# Shaping a minibinder for thymidylate synthase

The starting design is a 66-residue helical minibinder that lies against thymidylate synthase.

Target sequence: MTPVNILDIKDRAQFRQWLIENHATERECWVVAKRGKTQPEDALWYLDAVEEALCFGWIDSTLKSVNGEPLQRFGPRTKSGKWTELNKERCRRLEKLRLMTESGRKACPDLNAKFEIMPEIITAFKKTPFAWENFQAMPSLYQRVRIDNIHRVKSKPELFNSRLQKLIEASAKGEMIGDWHDFGRLLDY

Starting binder: MKLTPEEFNELMIIYYELVENDPEIVPISYEEFADYDEDELKALFEKLRKRYKNKKLDELYEKYFN

Predicted structure:
Amino acid sequence: MTPVNILDIKDRAQFRQWLIENHATERECWVVAKRGKTQPEDALWYLDAVEEALCFGWIDSTLKSVNGEPLQRFGPRTKSGKWTELNKERCRRLEKLRLMTESGRKACPDLNAKFEIMPEIITAFKKTPFAWENFQAMPSLYQRVRIDNIHRVKSKPELFNSRLQKLIEASAKGEMIGDWHDFGRLLDY
Amino acid sequence: MKLTPEEFNELMIIYYELVENDPEIVPISYEEFADYDEDELKALFEKLRKRYKNKKLDELYEKYFN
Repeated sequence: MTPVNILDIKDRAQFRQWLIENHATERECWVVAKRGKTQPEDALWYLDAVEEALCFGWIDSTLKSVNGEPLQRFGPRTKSGKWTELNKERCRRLEKLRLMTESGRKACPDLNAKFEIMPEIITAFKKTPFAWENFQAMPSLYQRVRIDNIHRVKSKPELFNSRLQKLIEASAKGEMIGDWHDFGRLLDY
Repeated sequence: MKLTPEEFNELMIIYYELVENDPEIVPISYEEFADYDEDELKALFEKLRKRYKNKKLDELYEKYFN
């Protein structure tokens, strides 16, 4: 696969401008998007890039080394693509911030649909003292992100059970695990 | 995850390089790969080492997982 539209982007405003001009006609772009806890100087931060992509109905996908640089691919979402609970919440925030475009809205699922936990997960939680009660007291977004993380691997029984057991054990101790709020961006917006 | 962003990127890159040319593998999506914790990545890469004979894969495995 040969990358198309390798971009020299230094911040989210430049990436947004490219998307404004190109999201409807292009099928991909590739960009260096720096990961990490804090926004880099003179470079595009991965979280910012993901947010801008969502605003236009685009999504990150594979990662490829080109001339020694890790290039992150972005492209339009497919209609059959699945939505994570994390990306749904990102879209809710982006709408409130008035950054979402009509193209992004058209790509979104029903953001008001109720999130349902598989009954066998609830049954497993209830077998461990305090786990279900403690989990239900944790933030609603945390619950959705962690359960979604388990739902998405239901076709892989070993991984499904490992993730479920880790979540139950942490919940029994009253502890949260994993990243779920984009370094605070998804809290109190 | 205890891996640095750069270390994580190295693992993701070699994963897709190995599987992109294998018609018997349905690649893990980027979103699914990004959810893997260190234990899950180690297990994934143990399976990759059984399937593919690749020097860089072995080097990265030993470097990051023992």

The binder's first helix rests on target R35 and the strand residues L63 to S65. From the second helix, binder Y30 reaches target R35, Y46, D60, S61 and Q72. Further along, acidic binder side chains meet target R152, K156, R163 and K166.

All structures and changes in binding here are computed, not measured. Each step makes swaps in the running best binder, and they carry forward only where stated.

## 1. What do M12A and A34L do?

Binder M12 rests on target L63, while A34, in the second helix, has no steady partner. The pair is expected to enhance affinity and becomes the running best. L34 now lies against target Y46, A12 only grazes L63, and binder Y30 loses its hydrogen bond to Y46. Leucine covering an aromatic ring is a plausible gain, though neither swap is tested alone.

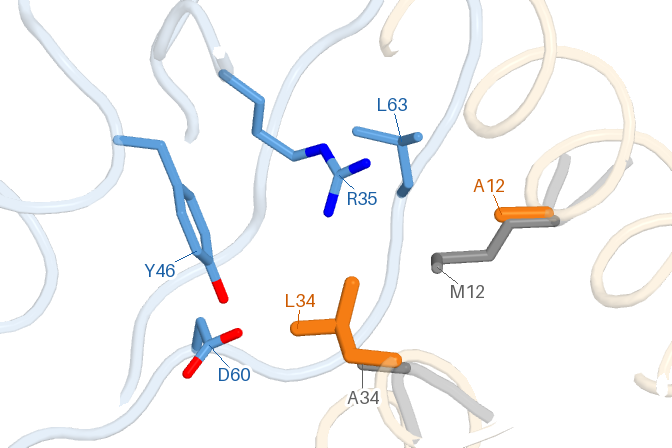
A34L and M12A near target Y46 and L63, with old side chains gray, new ones orange and target residues blue. Only one of the repeated predictions is pictured each time, with dashes for its possible hydrogen bonds; some don't hold up in repeat predictions, and the text doesn't count them.

## 2. How do E20S and L34F fare?

Binder E20, in the first helix, brushes target M1 and K64, and L34 touches Y46. The swaps are expected to hurt. S20 has no steady contact, and F34 meets target R35 instead of Y46, suggesting that the rigid ring fits less well than leucine.

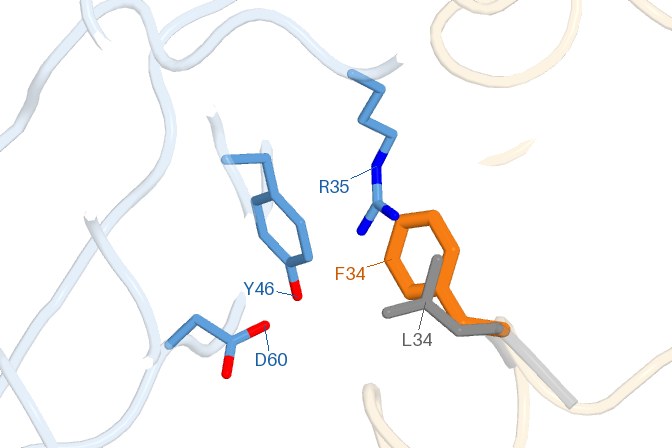
L34F beside target R35, Y46 and D60.

## 3. What comes of F8A and D35Y?

Binder F8 grazes target R35, and D35 forms a salt bridge with R152. Predicted affinity stays about level. A8 remains marginal, while Y35 lies against target L86 and R152. That packing, and a new salt bridge from binder E32 to R152, may offset the lost charge pair.

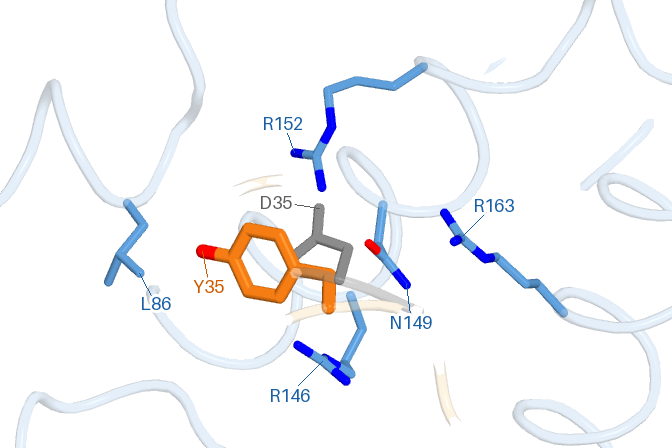
D35Y among target L86, N149 and R152.

## 4. What happens with P5T and Y30L?

Binder P5 touches target R35, while Y30 sits against Y46, S61 and Q72 and hydrogen-bonds to Q72. This step is expected to reduce affinity. T5 keeps its partner, but L30 reaches only target D60 and S61. A branched hydrocarbon may suit this partly polar site poorly, although P5T could contribute.

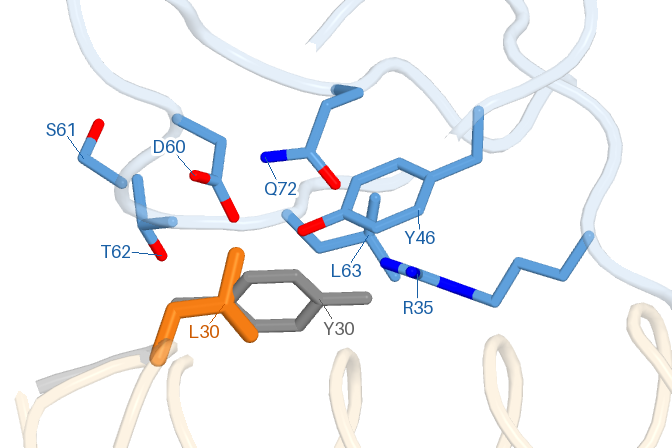
Y30L near target Y46, D60, S61 and Q72.

## 5. What about K2H, I13Y, Y30Q and E40F?

Binder K2 has no steady partner, I13 lies along target L63 to S65, and Y30 meets Y46, S61 and Q72. Binder E40, in the third helix, touches target L159 and pairs with R163. The combination is expected to hurt greatly. The variant cannot be placed reliably on the target, so contacts cannot explain the loss.

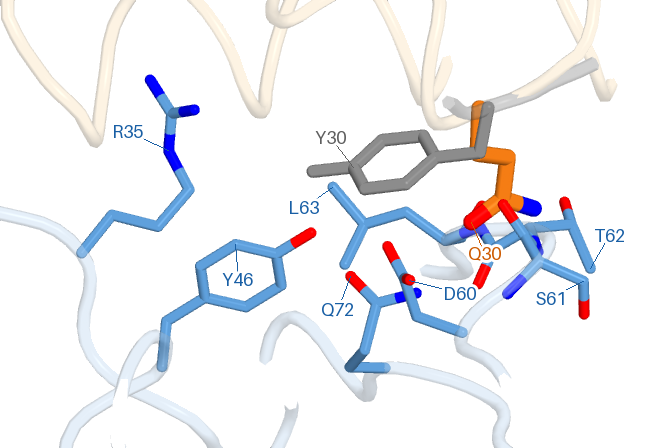
Y30Q, with the variant laid onto the earlier design's pose, near target Y46, S61 and Q72.

## 6. How do L34F and Y36F affect binding?

Binder L34 rests on target Y46, and the loop residue Y36 on target L159. The pair is expected to reduce affinity. F36 keeps its contact, while F34 again trades target Y46 for R35. Two losses sharing L34F make it the likelier cause.

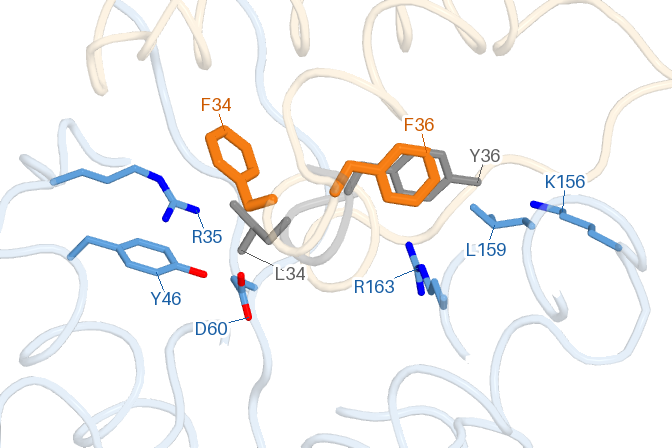
Y36F and L34F with target R35, Y46 and L159.

## 7. What follows from N9M, I13Y, Y30I and Y36Q?

Binder N9 touches target L63, I13 spans L63 to S65, Y30 meets Y46, S61 and Q72, and Y36 touches L159. The swaps are expected to reduce affinity sharply. M9 adds target R35, but Y13 keeps only S65, I30 touches only D60, and Q36 has no steady partner. Thinner packing in several places probably adds up.

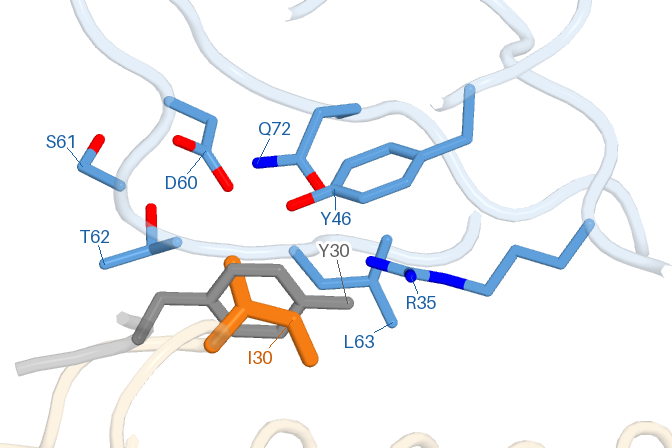
Y30I near target Y46, D60 and Q72.

## 8. What do I13L and E40Y do?

Binder I13 covers target L63 to S65, while E40 touches L159 and pairs with R163. Little change in affinity is expected. L13 keeps the strand contacts and adds target P70. Y40 retains L159 without the salt bridge, and binder Y36 loses L159, so gains and losses may cancel.

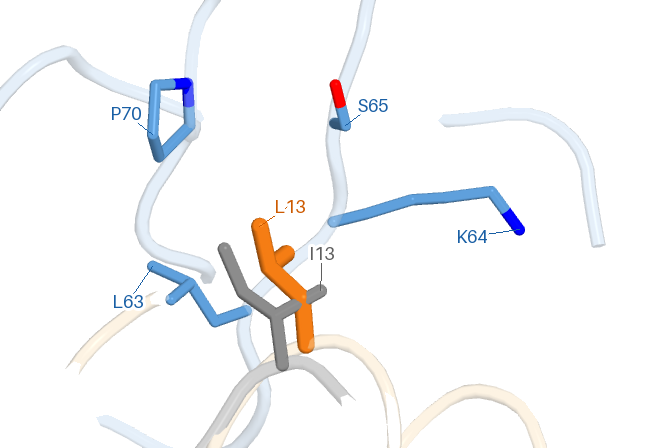
I13L against target L63, K64, S65 and P70.

## 9. How do F8Y and Y30A fare?

Binder F8 grazes target R35, and Y30 contacts Y46, S61 and Q72. The pair is expected neither to help nor to hurt. A30 touches only target S61, but Y8 settles against R35 and binder E20 pairs with K64. These gains may compensate for the missing ring.

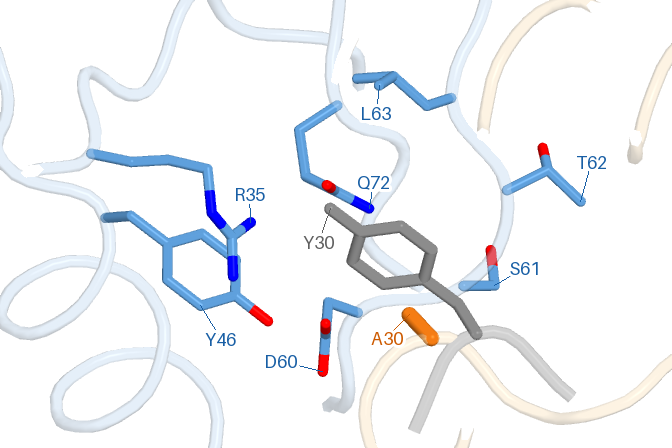
Y30A near target R35, Y46, S61 and Q72.

## 10. What happens with N9A and Y16H?

In the binder's first helix, N9 touches target L63 and Y16 touches T62. Predicted affinity is about the same. H16 keeps T62 and hydrogen-bonds to the backbone of target L63, a residue A9 hardly reaches. The new bond may be balanced by lost packing.

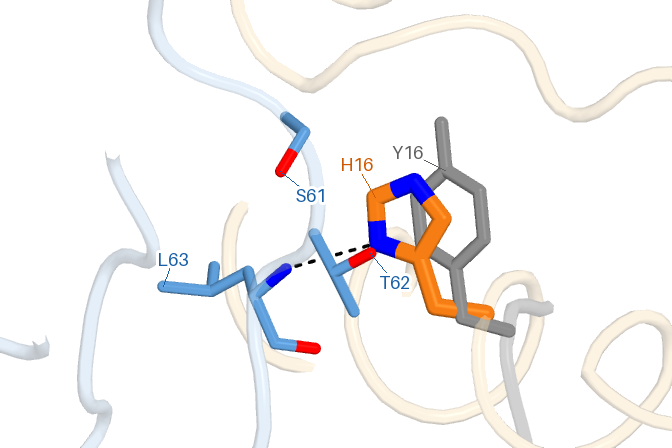
Y16H beside target S61, T62 and L63.

## 11. What comes of Y16H and E31S?

Binder Y16 rests on target T62, and E31, in the second helix, hydrogen-bonds to N87. The swaps are expected to help, and both carry forward. H16 again bonds to the target's L63 backbone, while S31 bonds to D60 through backbone and side chain. Binder E20 also engages target M1 and K64, and S29 meets S61. A small, neutral serine probably suits acidic D60 better than glutamate does, though this variant also keeps N9, unlike step 10.

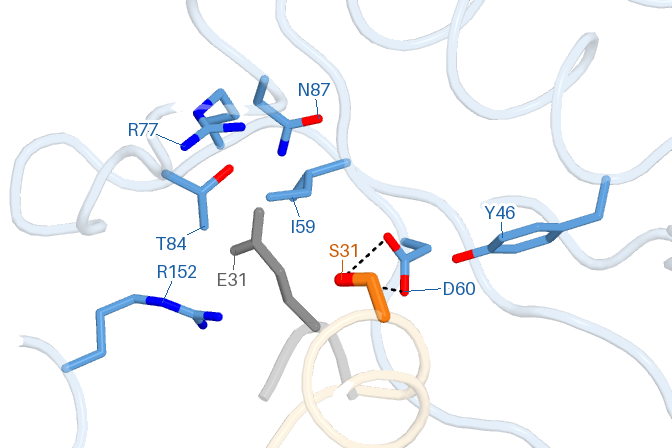
E31S near target D60 and N87.

## 12. What about I28L and K47E?

Binder I28, in a loop, brushes target K156, and K47, in the third helix, brushes E158. No real change in affinity is expected. L28 stays marginal and E47 has no steady contact, so both positions seem peripheral.

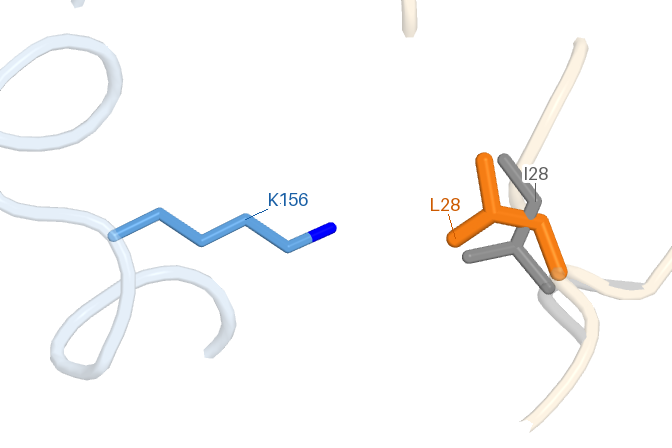
I28L beside target K156.

## 13. How do E38Y and E46K affect binding?

Binder E38 and E46 sit in the third helix without steady target contacts. Affinity is expected to hold level. Neither replacement finds a partner, which probably explains why.

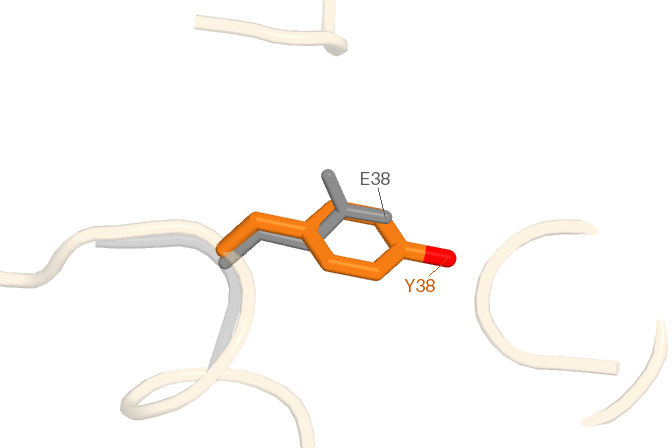
E38Y, with no target residue close enough to be drawn.

## 14. What do E6D and D35E do?

Binder E6 has no steady partner, while D35 pairs with target R152. The expected effect is neutral. D6 stays free, and E35 keeps the salt bridge and adds a hydrogen bond to target N149. Either acid appears able to reach the arginine.

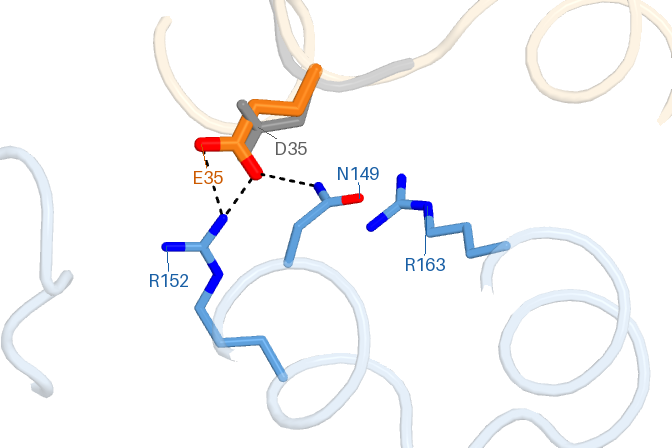
D35E with target N149, R152 and R163.

## 15. What follows from N9D and Y30D?

Binder N9 touches target L63. Binder Y30 now nestles among target R35, Y46, L63 and Q72, hydrogen-bonding to R35 and, backbone to backbone, to S61. The swaps are expected to hurt. Both aspartates pair with target R35, but D30 loses the ring's packing and sits near the like charge of target D60. Repulsion may unsettle the area, since binder H16, S29 and S31 also lose contacts.

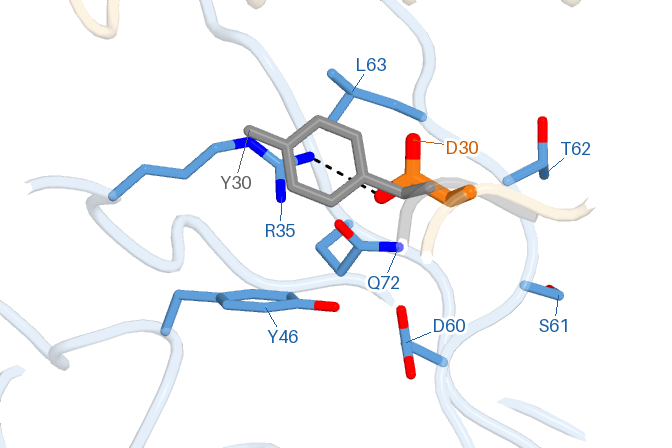
Y30D near target R35, D60 and S61.

## 16. How do Y30F and L34A fare?

Binder Y30 and L34 both lie against target R35 and Y46, with Y30 also hydrogen-bonding to R35 and S61. The pair is expected to reduce affinity greatly. F30 touches target R35, S61 and Q72 without those bonds, A34 has no steady contact, and binder H16 loses its bond to L63. Uncovering target Y46 and removing the hydroxyl may both matter, but their effects cannot be separated.

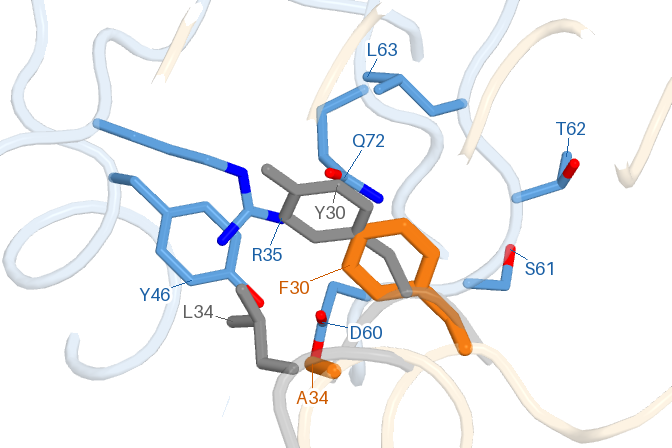
Y30F and L34A near target R35, Y46, S61 and Q72.

## 17. What happens with P5I and E20G?

Binder P5 touches target R35, while E20 bonds to the M1 backbone and pairs with K64. Predicted affinity hardly moves. I5 keeps R35, G20 loses both partners, and binder E40 gains a salt bridge to target K166. The E20 contacts may be worth little, or the new bridge may make up for them.

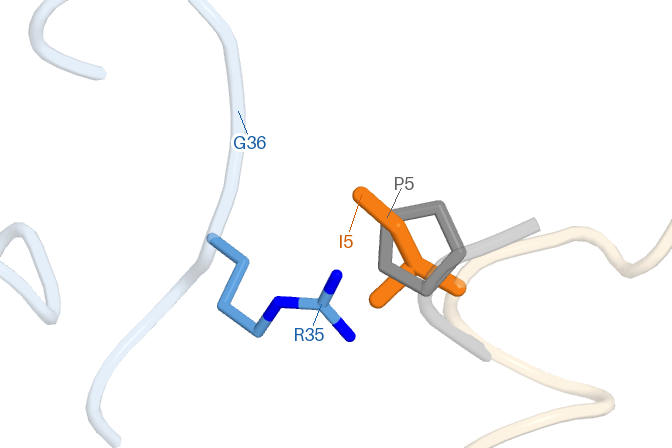
P5I beside target R35 and G36.

## 18. What comes of I28L, F33L, D39N and E46K?

Binder I28 grazes target K156, D39 pairs with K166, and F33 and E46 have no steady partners. The set is expected to enhance affinity and becomes the running best. L28 still grazes K156, the other new residues make no steady contact, and binder A12 now rests on target L63. These contacts do not readily explain the gain, and no single swap can be credited.

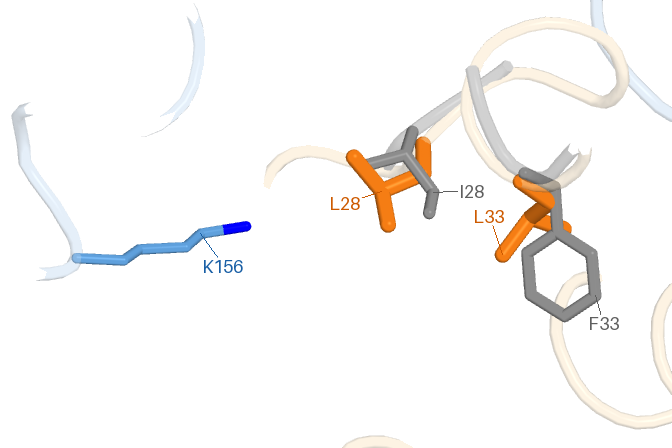
I28L and F33L with target K156.

## Which design comes out ahead?

The design from step 18 is the overall best, with predicted binding far better than at the start. It carries M12A, Y16H, I28L, E31S, F33L, A34L, D39N and E46K.

Final binder: MKLTPEEFNELAIIYHELVENDPEIVPLSYSELLDYDENELKALFKKLRKRYKNKKLDELYEKYFN

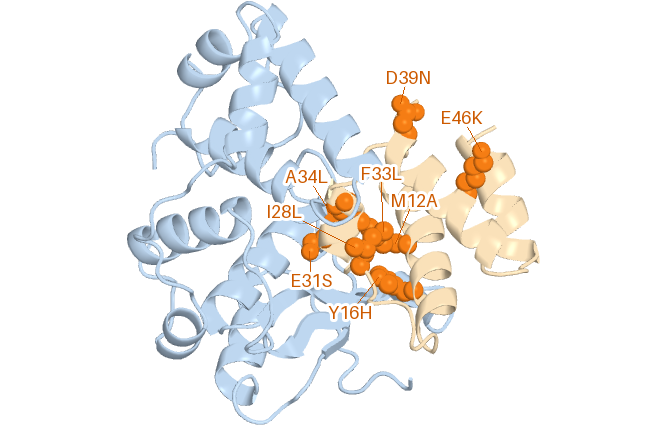
The final complex, with the target pale blue, the binder pale orange and side chains that differ from the start as orange spheres.

## What does this target want from a binder?

The predictions favor tyrosine at binder position 30 and leucine at 34, together covering target R35 and Y46. Nearby, they favor serine at 31 with histidine at 16, hydrogen-bonding to target D60 and the L63 backbone. Isoleucine or leucine at 13 suits the target strand, and alanine suffices at 12.

Acids at binder positions 35, 37 and 40 meet target R152, K166 and R163, and an aromatic ring at 36 covers L159, although some salt bridges can be traded away without a predicted cost.

The predictions disfavor variants with phenylalanine at 34, with leucine, isoleucine, glutamine or aspartate at 30, or with Y30F and L34A together. Replacing binder Y30 is tolerated only in the pairing of Y30A with F8Y, so keeping that tyrosine is the safer choice.